Target: a GCN5-related N-acetyltransferase from Chroococcales.

Target sequence: MYSIRPEIKDDVEGVRLLLEKTFGRPQEADLVDTLREREVITLSMVAHIDGQIVGYIAFSPVEIESESSTQKILGLAPLAILPPYQRQEIGSKLVETGLIECQKMGYQAIVVLGAPEFYNRFGFRQASLYQLYSSFDIPSEFFMVKELLNGALGGHKGVVNYQPEFNQV

Starting antibody Fv, numbered sequentially along each chain: VH: EVQLVQSGAEVKKPGSSVKVSCKASGYTLFMASNHWVRQAPGQSLEWIGYIFGFIDLIDYNQKFKNRATLTVDNPTNTAYMELSSLRSEDTAFYYCVNIRRFKYYWGQGTLVTVSS VL: DIQLTQSPSTLSASVGDRVTITCRASESISKYPSYGWTWFQQKPGKAPKLLMYAASELDSGVPSRFSGSGSGTEFTLTISSLQPDDFATYYCQQRVKRPISFGQGTKVEVK

Predicted structure:
Amino acid sequence: MYSIRPEIKDDVEGVRLLLEKTFGRPQEADLVDTLREREVITLSMVAHIDGQIVGYIAFSPVEIESESSTQKILGLAPLAILPPYQRQEIGSKLVETGLIECQKMGYQAIVVLGAPEFYNRFGFRQASLYQLYSSFDIPSEFFMVKELLNGALGGHKGVVNYQPEFNQV
Amino acid sequence: EVQLVQSGAEVKKPGSSVKVSCKASGYTLFMASNHWVRQAPGQSLEWIGYIFGFIDLIDYNQKFKNRATLTVDNPTNTAYMELSSLRSEDTAFYYCVNIRRFKYYWGQGTLVTVSS
Amino acid sequence: DIQLTQSPSTLSASVGDRVTITCRASESISKYPSYGWTWFQQKPGKAPKLLMYAASELDSGVPSRFSGSGSGTEFTLTISSLQPDDFATYYCQQRVKRPISFGQGTKVEVK
């Protein structure tokens, strides 16, 4: 019924509409547009049905504040499913496919801000257990990390910084 | 550069509601943890709740859950706290508190007095 | 809910004194840089001001005479040599578990 593929330039308008409808506000769409302008989206994927964009996921680099930029860690944001298509496991498939693709590209870990009851099933765990902390002040259970390579986060600790565009929306 | 400016003092009757505003400048509220805290005269601080817009987190101290409503208006970069069914024990200074990158930014406080 | 109890409630001291304020939690609190113990200073008629986060990290611009330590259920704030500007009320806070809670305060006043 739906297919998942990498985002292409023709998707930009459909992705914006999806994000605005899913979140009911422009901030997530503005974030994605500004990340595109600076070319810092490492991977983005769409779910589509008959040419309609019904889901979107994006990954962009993050850095641990006290370490060099040699880390290969990405942040998952946003994840959106068009409201009529929610609860059909499209979001889960986007996450699963995205994690596989990030691993194939050689990335070591993914961080995410969001509901642990959704993300725990993909192997995300509270990032503070790895001595990694969000620069956004939220309860620790809402900032999570998944190692794509077992043990990849060993010896790395500190505050995780997303791309500057995240602080501008 | 970061400032939180709250609305002015209010005098209210028991049973009514109050809505306190908190306008932020120097940063956007959407990616900040926006807390509300109150302090009765001569007493300690009491947490009411918080909102973090990016992942739609809103949480309340259970004491206030049925009476307090926290919102953020992103176009005006203004946070709001509404407290309903006011009682005399709700007389307090109400503070908005923004927490970002481990820094605390406090509004100047809004005195809400509840008296008959 | 985690209750925080400060001791002493009031402290009379002179300029130059070493001052120690203790905050005890009703259950153990895991120490994290972002979510651990926080200390505030409040002067009359003013909003509280951040002194210290993560139990021991000074906020920028806070004098080095302030220090903090502790883990588990007991945390301390120390002023190594009290200055006139330090007469105020001090509060501890935890943000590990909701509801977020504060100690009852310690008033440091001139002897």

All structures and outcomes here are computed predictions, not laboratory measurements.

## Round 1: VH 30 and 31

Q: VH Phe30 touches target Arg25, Gln27 and Val169, while VH Met31 lies against target Phe136 and Phe166. What do F30L and M31F do together?

A: Predicted binding is weaker, so the parent, the best design so far, stays. Leu30 loses Val169, and Phe31 leaves the aromatic pair for target Leu31. VH Phe54 loses its backbone hydrogen bond to Arg25, and VH Asn74 its contact with Gln27. A rigid ring may fit poorly where methionine can bend.

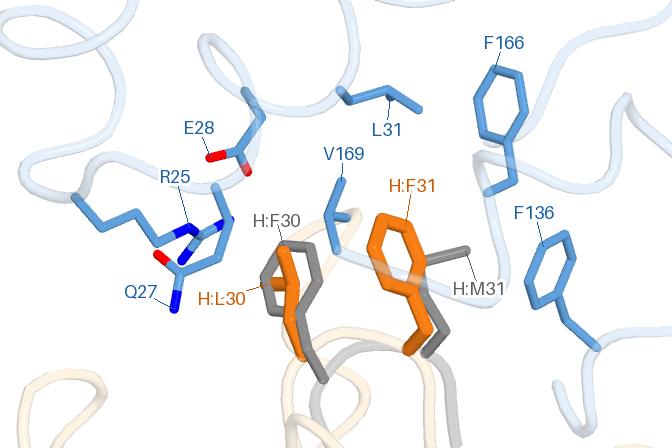
VH F30L and M31F near target Arg25, Leu31 and Phe136, with old side chains gray, new ones orange and target residues blue. Each close-up shows one of several predicted models, with close polar atoms joined by dashes; the text follows the consensus of the predictions, so the two can differ.

## Round 2: VH 30

Q: How does VH F30L fare alone, replacing the ring beside target Arg25, Gln27 and Val169?

A: The predicted effect is neutral, and the parent stays. Leu30 keeps Arg25 and Gln27, though the Val169 contact and VH Phe54's hydrogen bond disappear. These losses seem tolerable, implicating M31F in round 1.

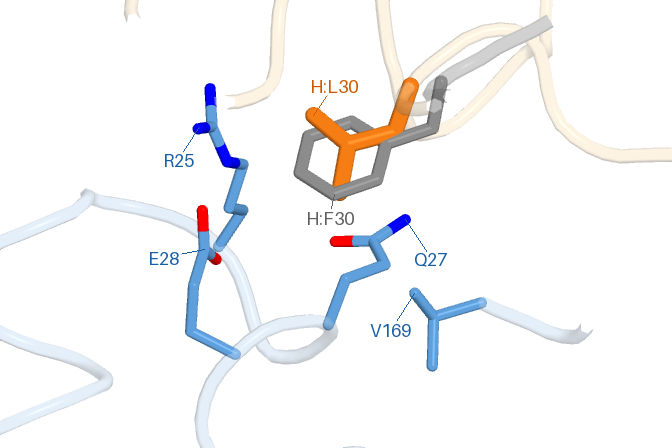
VH F30L beside target Arg25, Gln27 and Val169.

## Round 3: VH 33 and 54

Q: VH Ser33 hydrogen-bonds to the backbone of target Asp137. VH Phe54 touches target Leu113 and Phe166, and its backbone bonds to target Arg25. What follows from S33A with F54N?

A: The pair is predicted to impair binding severely and is dropped. No reliable complex emerges. Losing either the hydroxyl or the hydrophobic ring could be responsible.

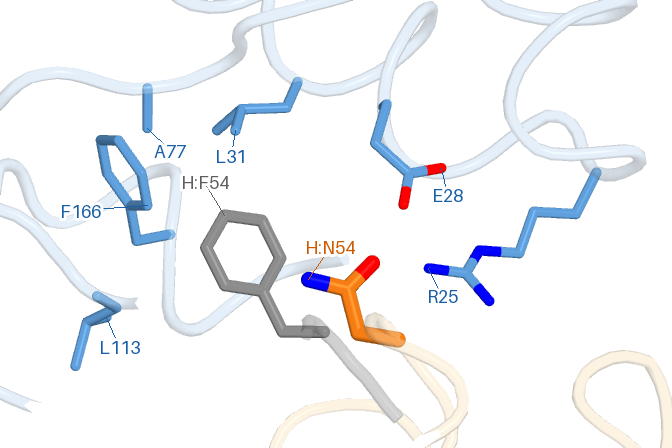
VH F54N laid onto the parent's pose, near target Arg25, Leu113 and Phe166.

## Round 4: VH 30

Q: VH F30E puts a carboxylate where phenylalanine meets target Arg25, Gln27 and Val169. What happens?

A: Predicted binding is far weaker, and the parent remains. The variant cannot be placed with confidence. Since leucine is tolerated, this site probably needs nonpolar bulk more than a charge partner for Arg25.

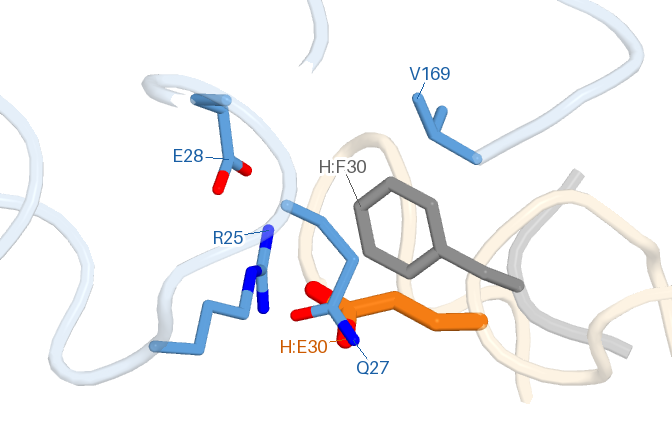
VH F30E laid onto the parent's pose, near target Arg25, Gln27 and Glu28.

## Round 5: VH 55 and VL 32

Q: VH Ile55 contacts target Leu113, Gly114 and Phe142, and VL Tyr32 contacts target Ser128 and Tyr133. How do VH I55N and VL Y32P perform?

A: They underperform badly in silico and are discarded, with no dependable structure. Asparagine may be too polar for that hydrophobic patch, or proline may distort CDR-L1; their effects cannot be separated.

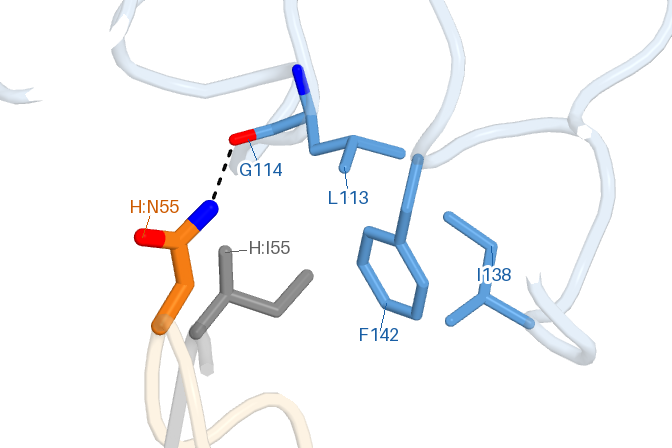
VH I55N near target Leu113, Gly114 and Phe142.

## Round 6: VH 30 and VL 95

Q: VH Phe30 rests on target Arg25, Gln27 and Val169, and VL Arg95 forms a salt bridge with target Asp137. What comes of VH F30H plus VL R95A?

A: The predicted effect is strongly negative, so neither is kept. The binding geometry is uncertain. Alanine cannot form the salt bridge, and histidine is more polar than phenylalanine; either might matter.

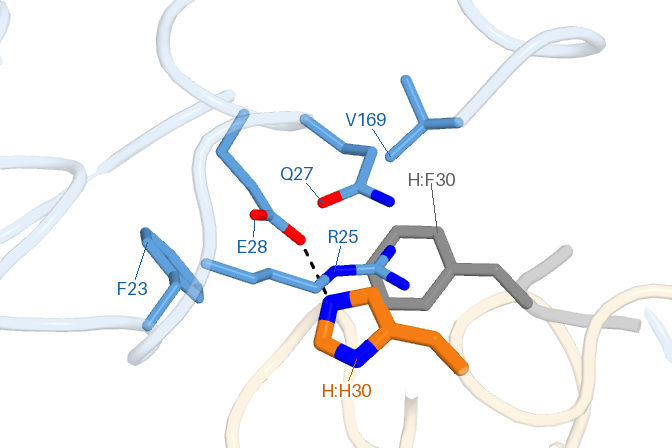
VH F30H near target Arg25, Gln27 and Val169.

## Round 7: VH 57

Q: VH Leu57 in CDR-H2 leans on target Phe142. What does L57Y do?

A: It is predicted to impair binding greatly, and leucine stays. Tyr57 keeps Phe142 and reaches target Pro139, but VH Phe30 loses target Val169 and VH Ile99 loses target Asp137. The larger ring may shift the antibody's seating.

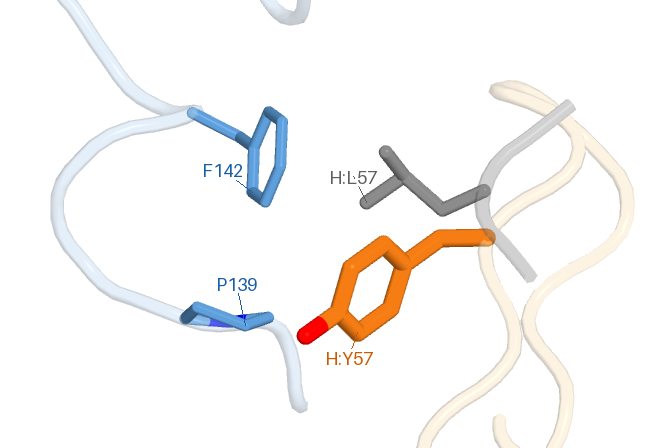
VH L57Y beside target Pro139 and Phe142.

## Round 8: VL 32

Q: VL Tyr32 in CDR-L1 touches target Ser128 and Tyr133. How does Y32E fare?

A: Predicted binding is stronger, and this variant becomes the parent. Glu32 touches only Tyr133, so the contacts do not explain the gain. A charged, flexible side chain may suit the surroundings better.

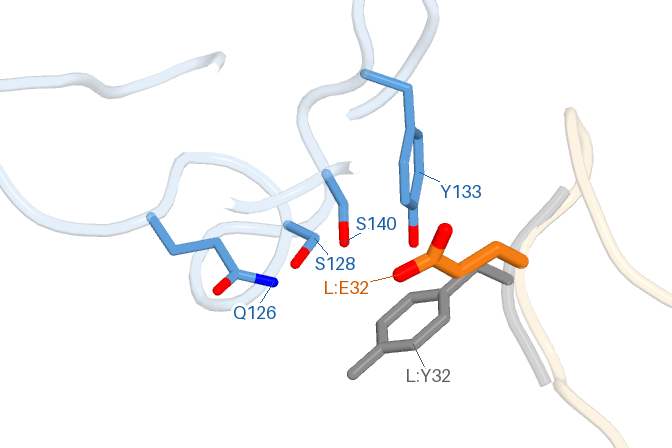
VL Y32E near target Ser128, Tyr133 and Ser140.

## Round 9: VL 32

Q: VL Glu32 lies against target Tyr133. What if E32D shortens it?

A: Predicted binding is essentially unchanged, and glutamate stays. Asp32 still reaches Tyr133, although VH Ser33 loses a hydrogen bond to target Asp137. The acid's length seems to matter little.

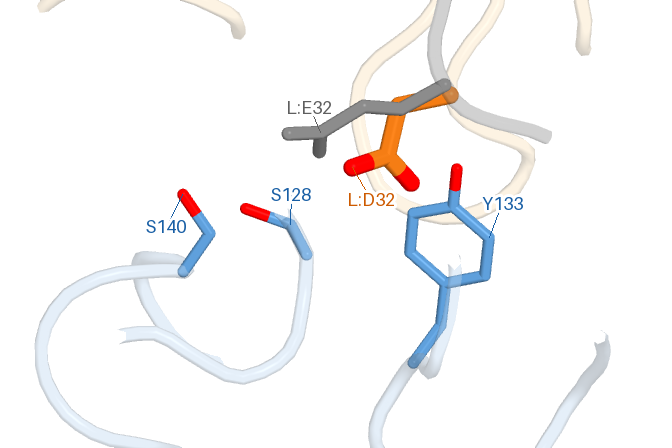
VL E32D near target Ser128, Tyr133 and Ser140.

## Round 10: VH 57

Q: In this parent, VH Leu57 contacts target Ile138 and Phe142. What is the effect of its isomer, through L57I?

A: The variant underperforms sharply in silico and is dropped. Ile57 retains those partners, while VH Ile55 loses target Gly114. That hardly explains so large a decline, though branching nearer the backbone might strain the loop.

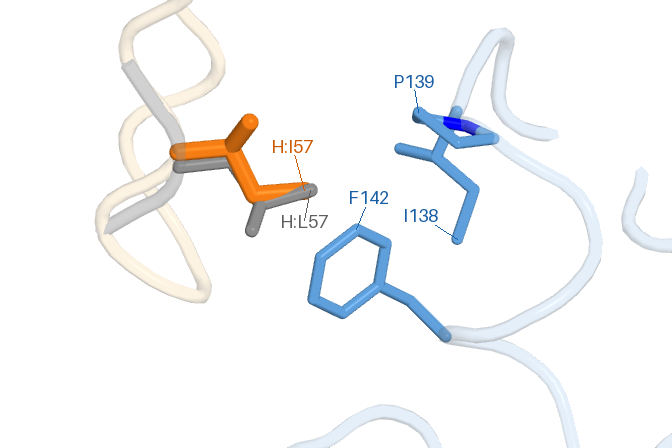
VH L57I beside target Ile138, Pro139 and Phe142.

## Round 11: VH 31

Q: VH Met31 now sits among target Phe136, Phe166 and Val169. How does M31S compare?

A: The predicted effect is negative, and methionine remains. Ser31 touches target Asn167 instead, while VH Ile55 loses target Gly114 and VH Leu57 loses target Ile138. Serine is probably too short and polar for this hydrophobic site.

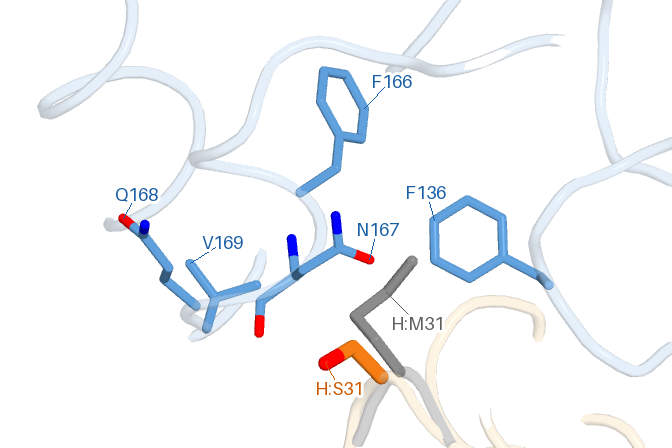
VH M31S near target Phe136, Phe166 and Asn167.

## Round 12: VH 30 and VL 98

Q: VH Phe30 contacts target Arg25, Gln27 and Val169, and VL Arg98 in CDR-L3 touches target Pro139. What results from VH F30L with VL R98Y?

A: The pair outperforms the parent in silico, and both replacements carry forward. Leu30 keeps Arg25 and Gln27, and Tyr98 lies against Pro139. Target Asp137 gains hydrogen bonds from the backbones of VH Arg101 and Phe102, plus packing from VL Arg95, but loses bonds from VH Ser33 and His35. VH Ile55 loses target Gly114.

Aromatic rings often stack well on proline, and F30L is neutral in round 2, so R98Y may be responsible, but it is not tested alone.

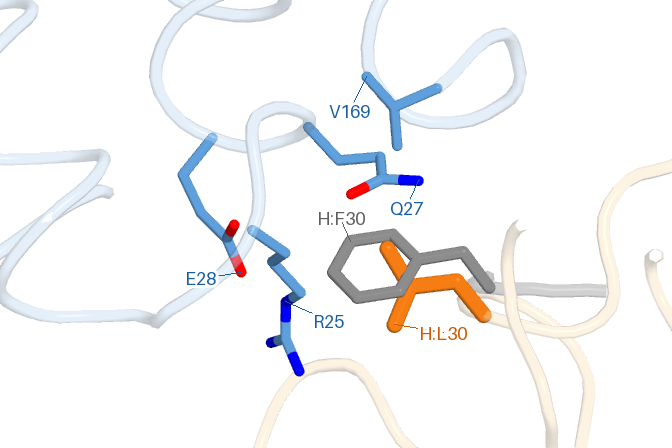
VH F30L near target Arg25, Gln27 and Val169.

## Round 13: VL 31

Q: VL Lys31 has no lasting contact with the target. What does the charge reversal K31E do?

A: It performs about equally in silico, so lysine stays. Glu31 reaches target Tyr133, but this apparently peripheral contact adds little.

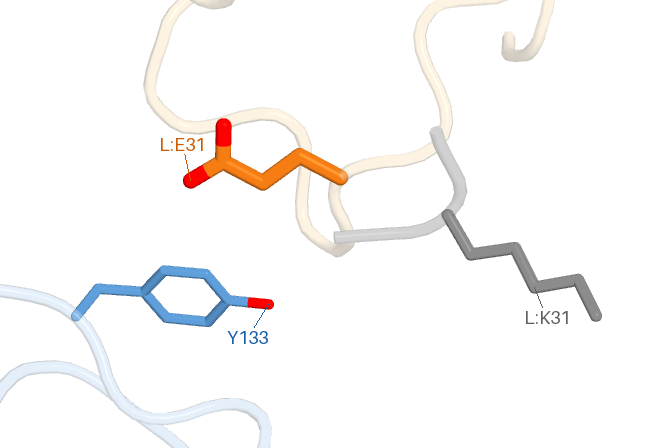
VL K31E beside target Tyr133, with the parent laid onto the new pose.

## Round 14: VH 30 and 31

Q: VH Leu30 touches target Arg25 and Gln27, and VH Met31 touches target Phe136 and Val169. How do L30T and M31S fare?

A: Predicted binding is much weaker, and the parent stands. No trustworthy arrangement is found. Both replacements remove nonpolar surface from CDR-H1, so threonine may compound the cost of M31S seen in round 11.

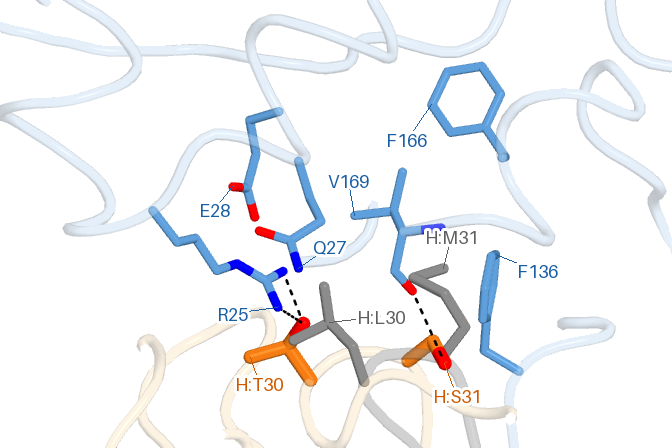
VH L30T and M31S near target Arg25, Gln27, Phe136 and Val169.

## Round 15: VH 28

Q: VH Thr28 rests against target Val169 and hydrogen-bonds to its backbone. What does T28S change?

A: The predicted effect is negligible, and threonine stays. Ser28 keeps the hydrogen bond without the packing, suggesting that the methyl group is dispensable.

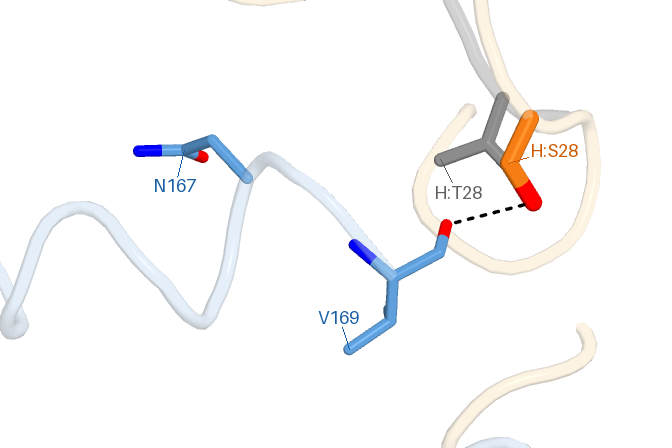
VH T28S beside target Asn167 and Val169.

## The resulting design

The best design comes from round 12. It carries VH F30L, VL Y32E and VL R98Y, which together are predicted to improve binding over the start, with a confidently modelled interface.

Final sequence: VH: EVQLVQSGAEVKKPGSSVKVSCKASGYTLLMASNHWVRQAPGQSLEWIGYIFGFIDLIDYNQKFKNRATLTVDNPTNTAYMELSSLRSEDTAFYYCVNIRRFKYYWGQGTLVTVSS VL: DIQLTQSPSTLSASVGDRVTITCRASESISKEPSYGWTWFQQKPGKAPKLLMYAASELDSGVPSRFSGSGSGTEFTLTISSLQPDDFATYYCQQRVKYPISFGQGTKVEVK

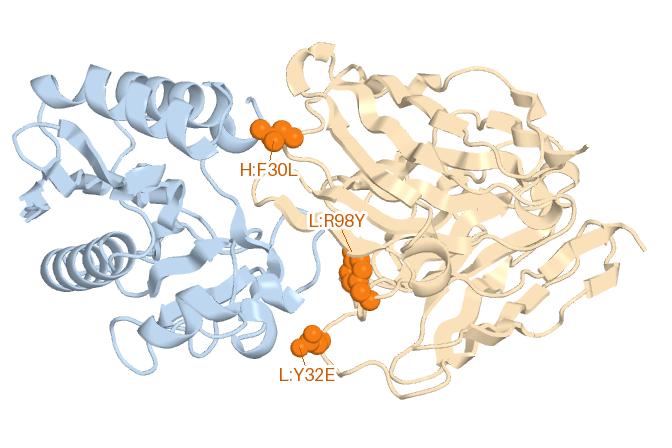
The final complex, with the target pale blue, the antibody pale orange and changed side chains as orange spheres.

## What the target wants

The predictions favor hydrophobic contacts from CDR-H1 and CDR-H2: phenylalanine or leucine at VH 30 against target Arg25 and Gln27, methionine at VH 31 against target Phe136, and leucine at VH 57 against target Ile138 and Phe142. VH Phe54 and Ile55 also seem worth keeping, as do VH Ser33 and VL Arg95, polar partners of target Asp137, though each is changed only alongside another replacement.

On VL, they favor an acidic residue at 32 beside target Tyr133 and, probably, tyrosine at 98 against target Pro139. VL 31 accepts lysine or glutamate, and VH 28 threonine or serine.

They disfavor glutamate at VH 30, serine and probably phenylalanine at VH 31, and tyrosine or isoleucine at VH 57. At VH 31 and 57, shape appears to matter along with hydrophobicity.